# Fitting a nanobody to a helix and loop of a Streptomyces integrase

This site on a Streptomyces integrase posed two chemical problems at once. Its helical surface displayed aliphatic and aromatic side chains that a binder had to cover, while the neighbouring loop and an arginine offered polar groups that are costly to bury without hydrogen-bond partners. Every structure and binding outcome described here was computed, and none was measured.

The target sequence: MRFHPFPDDLVTAQRSWTATYEELAHPHATSTTLLRRRLLRLSVQLHFHPYWAHPRPAAGRAELRQLVREQRASRGRTA

The starting nanobody: QVQLQESGGGLVQAGGSLRLSCAASGNTSSILGMGWYRQAPGKEREFVAGILGDAAYYADSVKGRFTISRDNAKNTVYLQMNSLKPEDTAVYYCAAITTSSDFPYWGQGTQVTVSS

Co-folded model of the target and the binder:
Amino acid sequence: MRFHPFPDDLVTAQRSWTATYEELAHPHATSTTLLRRRLLRLSVQLHFHPYWAHPRPAAGRAELRQLVREQRASRGRTA
Amino acid sequence: QVQLQESGGGLVQAGGSLRLSCAASGNTSSILGMGWYRQAPGKEREFVAGILGDAAYYADSVKGRFTISRDNAKNTVYLQMNSLKPEDTAVYYCAAITTSSDFPYWGQGTQVTVSS
Repeated sequence: MRFHPFPDDLVTAQRSWTATYEELAHPHATSTTLLRRRLLRLSVQLHFHPYWAHPRPAAGRAELRQLVREQRASRGRTA
Repeated sequence: QVQLQESGGGLVQAGGSLRLSCAASGNTSSILGMGWYRQAPGKEREFVAGILGDAAYYADSVKGRFTISRDNAKNTVYLQMNSLKPEDTAVYYCAAITTSSDFPYWGQGTQVTVSS
């Protein structure tokens, strides 16, 4: 299991953002106004999180996105 | 490749008001959002207020007292600080979130001092 430097609330926000983005992209999405509002709120949480205020954060936004993608892929390995 | 210049800090009595400005230059088309952080001596830098798209967000400690606004024509954000308290004393930093970097761009900071 790979360890990461990100606080748990930041990972949770990224996971929620990614799930909401994917839901909005779904061909049958029906609540697009609510989903877009949620994406904006989550984007604020992600972009203005205290983690980014450190002078030299151990890892960046691309690594955070990749971590969440890997976590989701491991859950869906055999379906 | 984004430069940020803060201004408007100073000394003010408790209950008073100040307006901070942050002007962005360079690759300003890459900016997704801008915000304000503050750092008191011996403390970690903390989020104060941010604007992303047309939406503004505030830390609980400043809600109702501080207002962030944006002038897109000037690539400038403002922080109107009302009902200032000694606890608001800090160096205030402007930050820009861009599509071109994994990390925020930071200004040099402007001192705000609230005396009783």

Residues are numbered sequentially along each chain, without an antibody numbering scheme. All edits were to the nanobody. Each mutant was made from and compared with the reference, meaning the best design up to that point, which was initially the starting nanobody.

## 1. D102G

D102, in the binder's CDR3, lay against target G60 and R61. Its backbone hydrogen-bonded to R61, and its side chain to the backbone of target R61 and A62. Changing it to glycine gave a predicted loss, and the complex could not be modelled with confidence. Removing the side-chain hydrogen bonds probably cost the loop an anchor.

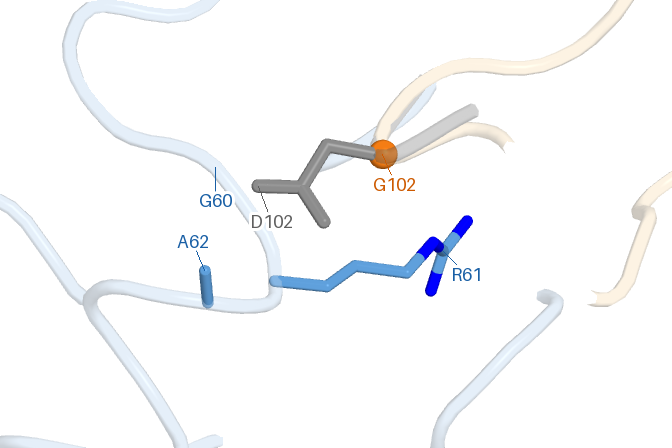
D102G, with the old side chain in gray, the new residue in orange and target G60, R61 and A62 in blue. Throughout, dashed lines are the polar contacts of just the one model drawn; some don't hold up in repeat predictions, and the text doesn't count them.

## 2. G50I

Isoleucine replaced G50, a CDR2 residue that only grazed target F48. The mutant was predicted to bind far more weakly. No reliable pose emerged, but a branched side chain may have filled space that the F48 ring needed. A glycine can serve an interface simply by leaving room.

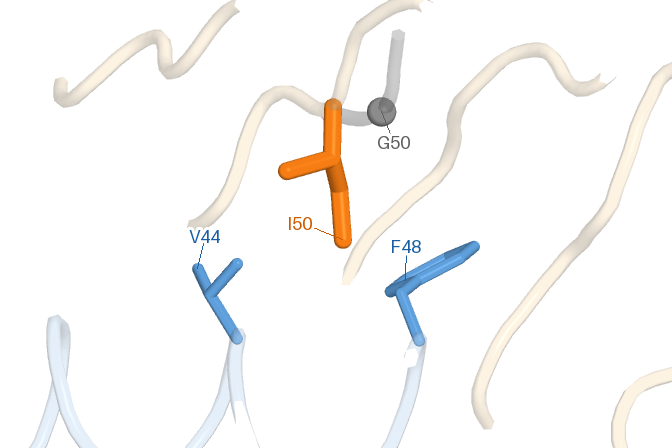
G50I beside target V44 and F48.

## 3. I51F/F103A

I51 in CDR2 made marginal contact with target F48, whereas F103 in CDR3 rested on target W52, P57, A59 and G60. Editing both brought a predicted loss and left the binding geometry uncertain. Alanine could hardly have covered the loop as a ring did, although the extra bulk at binder position 51 may also have mattered.

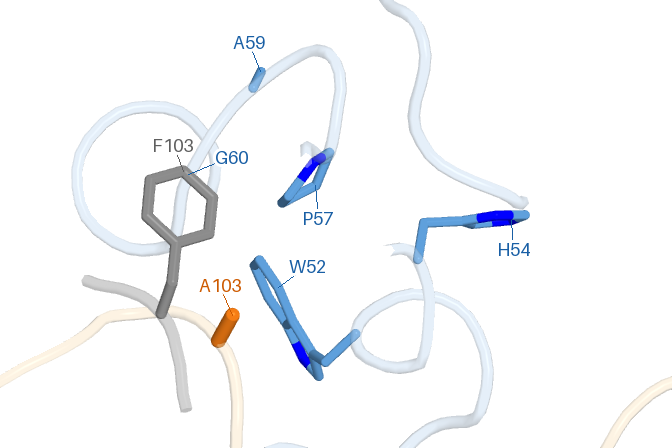
F103A with target W52, H54, P57, A59 and G60.

## 4. Y57F/F103N

This mutant removed the hydroxyl from CDR2 residue Y57, which touched target V44, and put an amide where binder F103 had covered the target loop. Predicted binding weakened, with no dependable placement of the nanobody. A second loss involving F103 suggested that its ring was useful, though neither mutant tested that position alone.

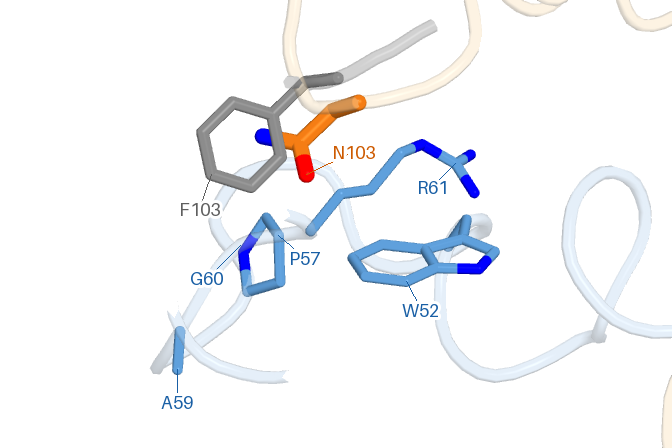
F103N with target W52, P57, A59, G60 and R61.

## 5. I97T/F103Y

Two CDR3 residues changed together: I97, which leaned on target H47, and the loop-covering F103. Predicted binding was essentially unchanged, so the starting design remained the reference.

T97 kept the H47 contact and hydrogen-bonded to target H47 and R61. Y103 still covered target P57, A59 and G60 and bonded to the G60 backbone, but no longer met W52. The new bonds may only have repaid the lost packing and the cost of stripping water from polar groups.

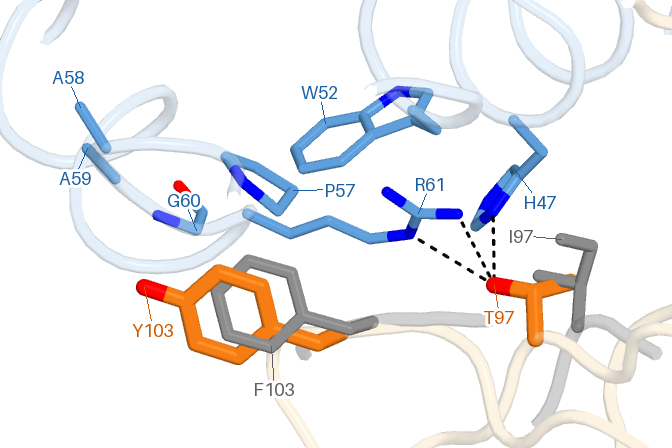
I97T/F103Y among target H47, W52, P57, A59, G60 and R61.

## 6. P104G

P104 in CDR3 sat against target W52. With glycine in its place, the nanobody was predicted to bind more weakly, and its pose was unresolved. Proline supplies a nonpolar ring and restrains the backbone, and glycine probably gave up both without offering a contact in return.

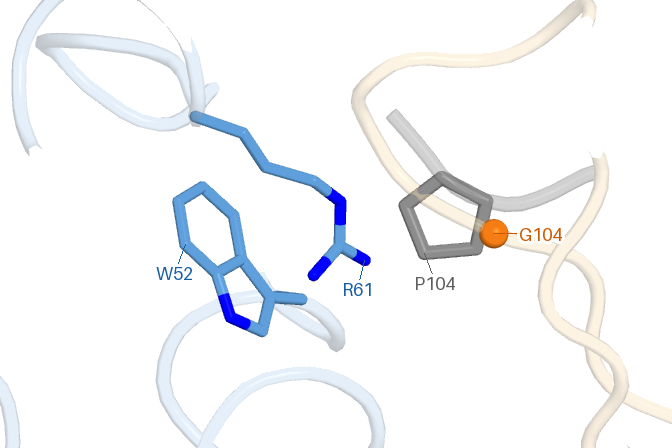
P104G near target W52 and R61.

## 7. D102F/P104S

These CDR3 edits replaced D102, which bonded to target R61 and A62, and P104, which touched target W52. The result was a predicted loss without a trustworthy structure. Phenylalanine cannot reproduce aspartate's side-chain hydrogen bonds, and serine offers tryptophan little nonpolar surface, so either edit could have been responsible.

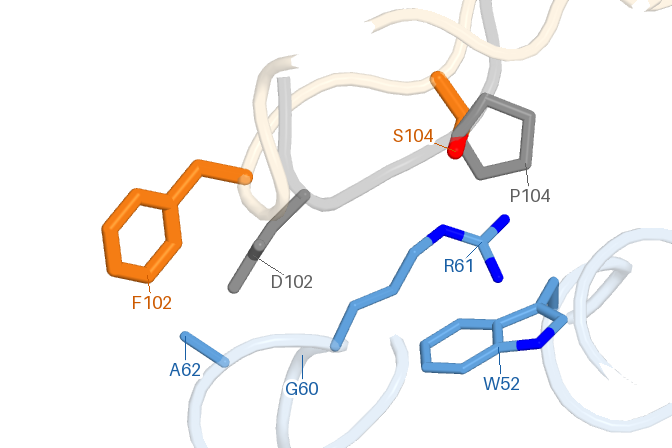
D102F/P104S laid onto the reference pose, with target W52, G60, R61 and A62.

## 8. G35F

G35 in CDR1, another glycine at the edge of contact with target F48, became phenylalanine. A large predicted loss followed, and no convincing complex formed in the model. As with G50I, crowding was the likely cause: the two binder glycines seemed to leave a hollow for the target's ring.

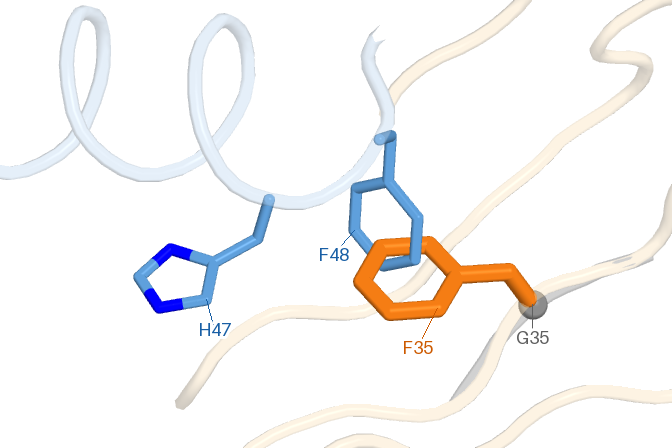
G35F laid onto the reference pose, with target H47 and F48.

## 9. D102A

Alanine removed the carboxylate through which binder D102 held the backbone of target R61 and A62. This mutant was predicted to bind much more weakly and could not be placed confidently. That fitted a need for a hydrogen-bonding side chain here, though the contacts did not explain why alanine fared worse than glycine.

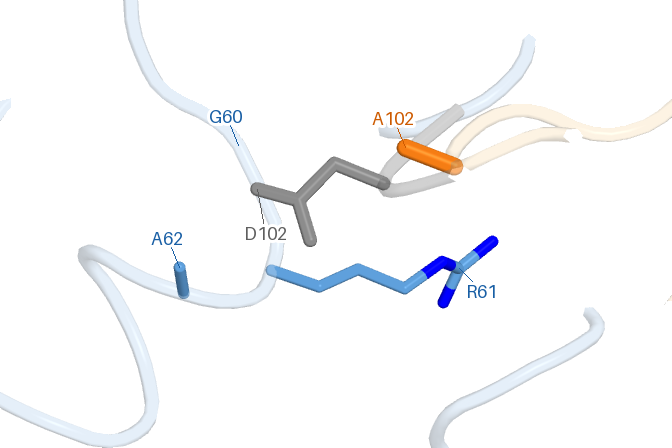
D102A facing target G60, R61 and A62.

## 10. L32F/G53L

L32 in CDR1 only brushed target H47, and G53 in CDR2 had no consistent target contact. Enlarging both produced a predicted gain, and this mutant became the reference.

F32 now packed against H47, while L53 still had no steady partner. Elsewhere, the backbones of binder T98 and S101 gained hydrogen bonds to target R61. A broad ring against histidine was a plausible source of the gain, but an indirect effect of L53 could not be excluded.

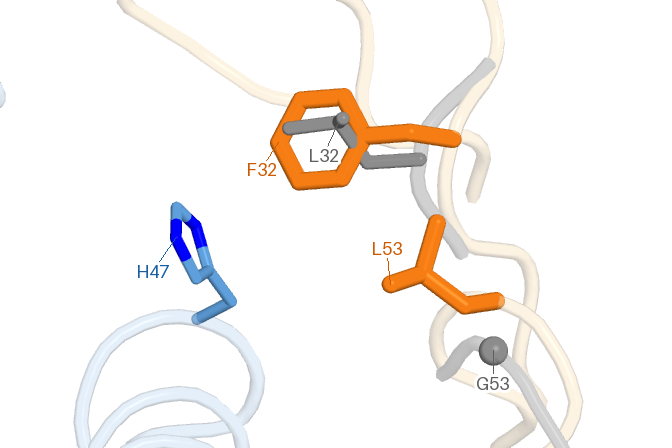
L32F/G53L shown with target H47.

## 11. L52I

Binder L52, in CDR2, lay on S43 and V44 of the target helix. Swapping it for its isomer led to a predicted loss. I52 kept both contacts and also reached target L40 and F48, and the binder's D102 backbone gained a bond to target R61. These additions did not explain the result. Branching closer to the backbone may have strained the fit.

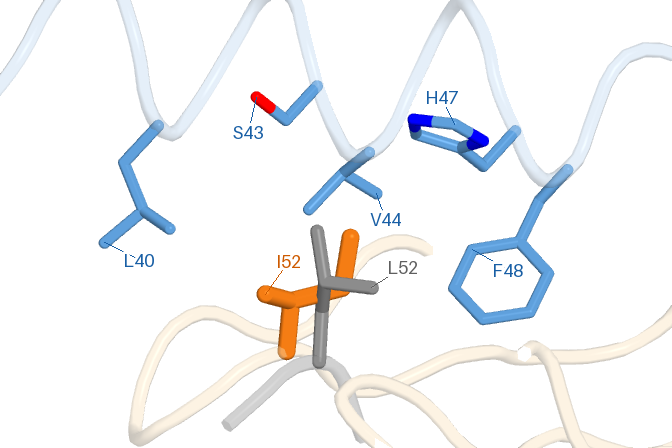
L52I against target L40, S43, V44, H47 and F48.

## 12. Y57V/I97N

In the reference, CDR2 residue Y57 touched target V44, and CDR3 residue I97 touched target H47 and F48. The double edit left predicted binding about level and was not kept.

V57 still reached V44. N97 exchanged packing for hydrogen bonds to the H47 backbone and target R61, while binder T98 lost its bond to R61. As in mutant 5, polar contacts at position 97 may have been a roughly even trade.

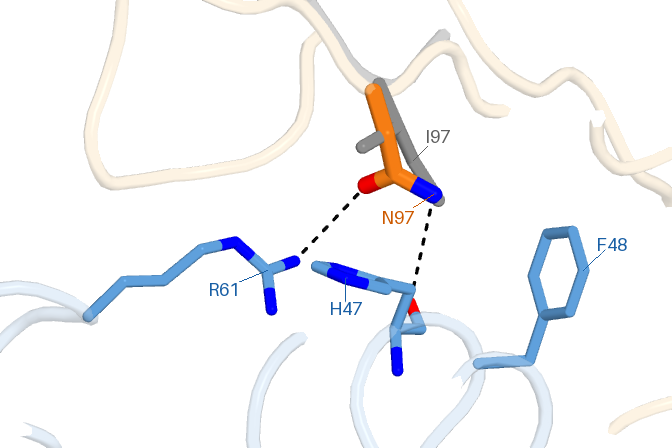
I97N with target H47, F48 and R61.

## 13. F32H

Histidine replaced F32, the CDR1 ring resting on target H47. The mutant was predicted to bind more weakly. H32 held no steady target contact, and binder Y37, A55 and T98 lost their contacts with target A53, L40 and R61, respectively. Framework W106 gained packing and a hydrogen bond with target W52, apparently too little to compensate. The smaller, more polar ring probably suited H47 less well.

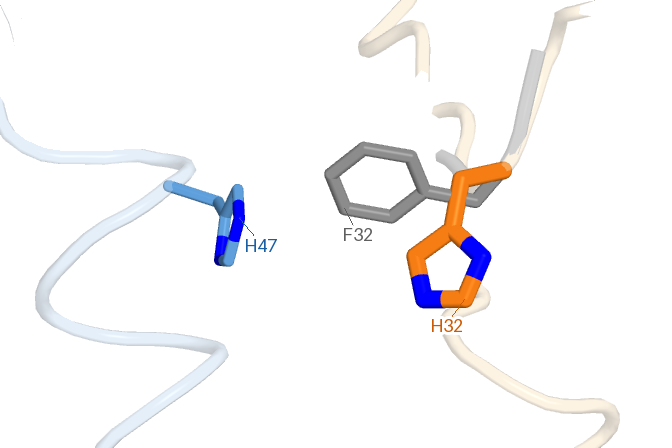
F32H next to target H47.

## 14. P104N

Asparagine took the place of P104, the CDR3 proline lying against target W52. This brought a predicted gain and was carried forward into the reference.

N104 hydrogen-bonded to the W52 backbone and to target R61. An amide can both donate and accept hydrogen bonds, so it could bridge two parts of the site as glycine could not. The bridge seemingly outweighed the loss of binder A55's contact with target L40 and of the T98 and S101 backbone bonds to R61.

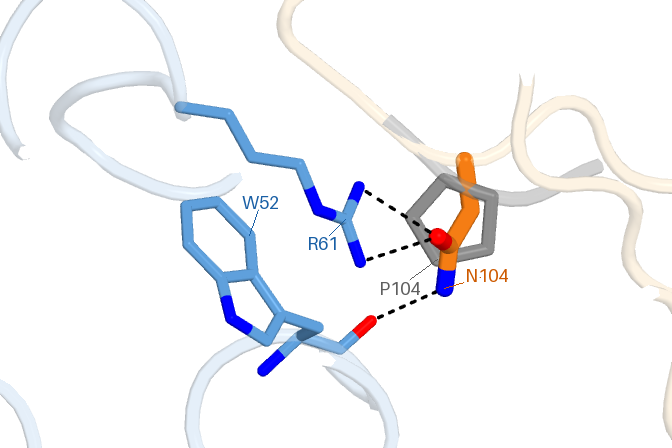
P104N with target W52 and R61.

## 15. D102S

Binder D102 now touched target G60 and A62, bonded to the A62 backbone, and shared a backbone-to-backbone hydrogen bond with R61. With serine there, the nanobody was predicted to bind more tightly and became the new reference.

S102 preserved both bonds and packed against G60 and R61, while binder A55 regained target L40. Set beside the glycine and alanine mutants, this suggested that the position needed a small hydrogen-bonding group. Negative charge appeared dispensable, at least with N104 present, and a hydroxyl is cheaper to bury than a carboxylate.

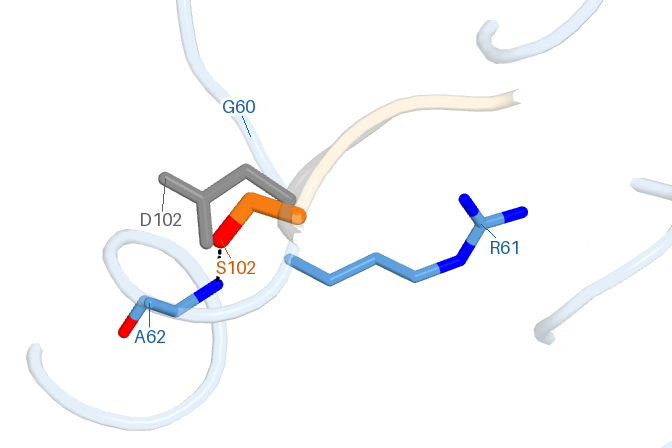
D102S alongside target G60, R61 and A62.

## 16. F32H

Binder F32 still lay on target H47 when histidine was introduced into a reference now carrying S102 and N104. The outcome was a predicted loss. This time H32 kept the H47 contact, and S102 added hydrogen bonds to target E63 and the R61 backbone, so the contacts alone did not account for it. Losses in both backgrounds pointed to a preference for the less polar ring.

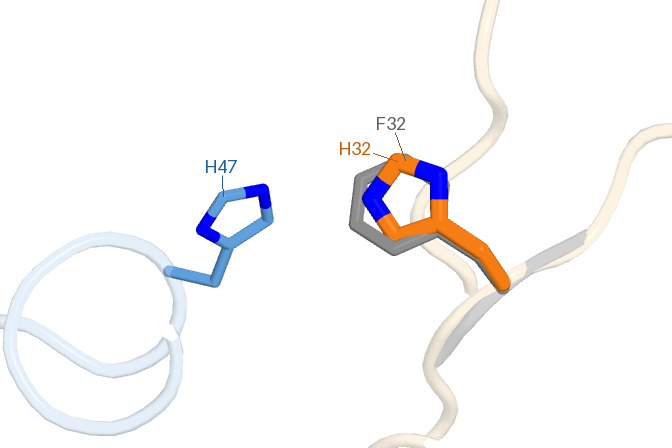
F32H shown with target H47.

## 17. N104Y

Tyrosine replaced N104, the CDR3 residue bridging the target's W52 backbone and R61. The predicted loss was large. Y104 packed against W52 and bonded to the backbone of target H47, but both bridging bonds disappeared, as did the contact between binder W106 and target P55. The long ring probably could not place its polar tip where the compact amide had fitted.

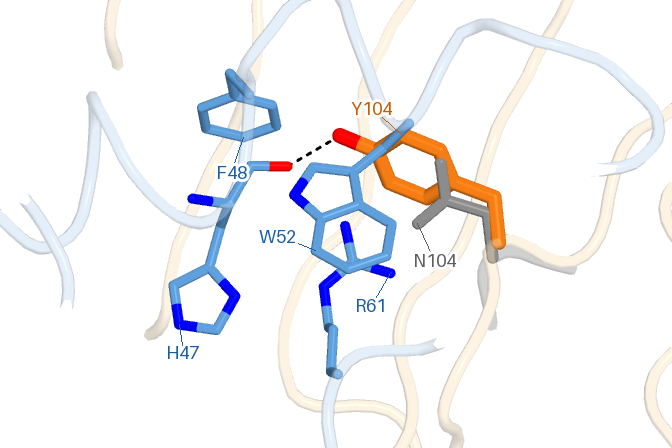
N104Y among target H47, F48, W52 and R61.

## What this target wants from a binder

The best design was mutant 15, carrying L32F/G53L/D102S/P104N. It was predicted to bind far more tightly than the starting nanobody, with moderate confidence in the modelled interface.

Its sequence: QVQLQESGGGLVQAGGSLRLSCAASGNTSSIFGMGWYRQAPGKEREFVAGILLDAAYYADSVKGRFTISRDNAKNTVYLQMNSLKPEDTAVYYCAAITTSSSFNYWGQGTQVTVSS

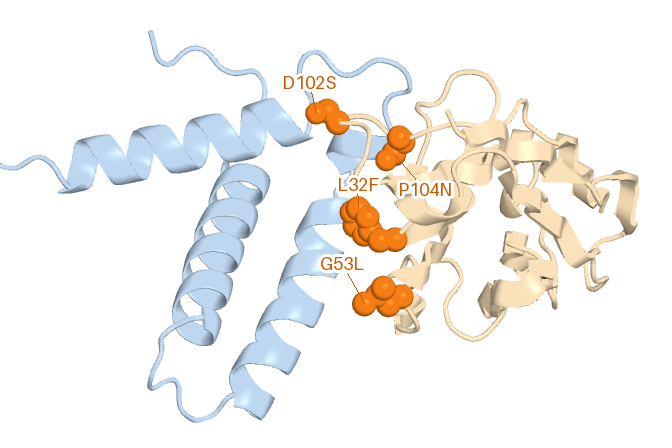
The final complex, with the target in pale blue, the binder in pale orange and the side chains that differ from the start as orange spheres.

Along the target helix, the predictions favored nonpolar cover: binder F32 on H47, L52 on S43, V44 and H47, A55 on L40, and Y57, I97 and framework F47 around target F48. Positions 57 and 97 tolerated alternatives in paired edits. The binder's framework residues Y37, R45 and W106 surrounded target A53 but were never varied.

Around the target loop, the predictions favored compact polar side chains in CDR3: serine at 102 to engage the A62 backbone, and asparagine at 104 to link the W52 backbone with R61. Between them, an aromatic ring at binder position 103 appeared to suit target P57, A59 and G60, although it was never edited alone.

In the binder, the predictions argued against bulk at G35 or G50, histidine at 32, isoleucine at 52, glycine or alanine at 102, and glycine or tyrosine at 104. Extra contacts did not guarantee a predicted gain, and the size, shape and polarity of each side chain seemed to matter more.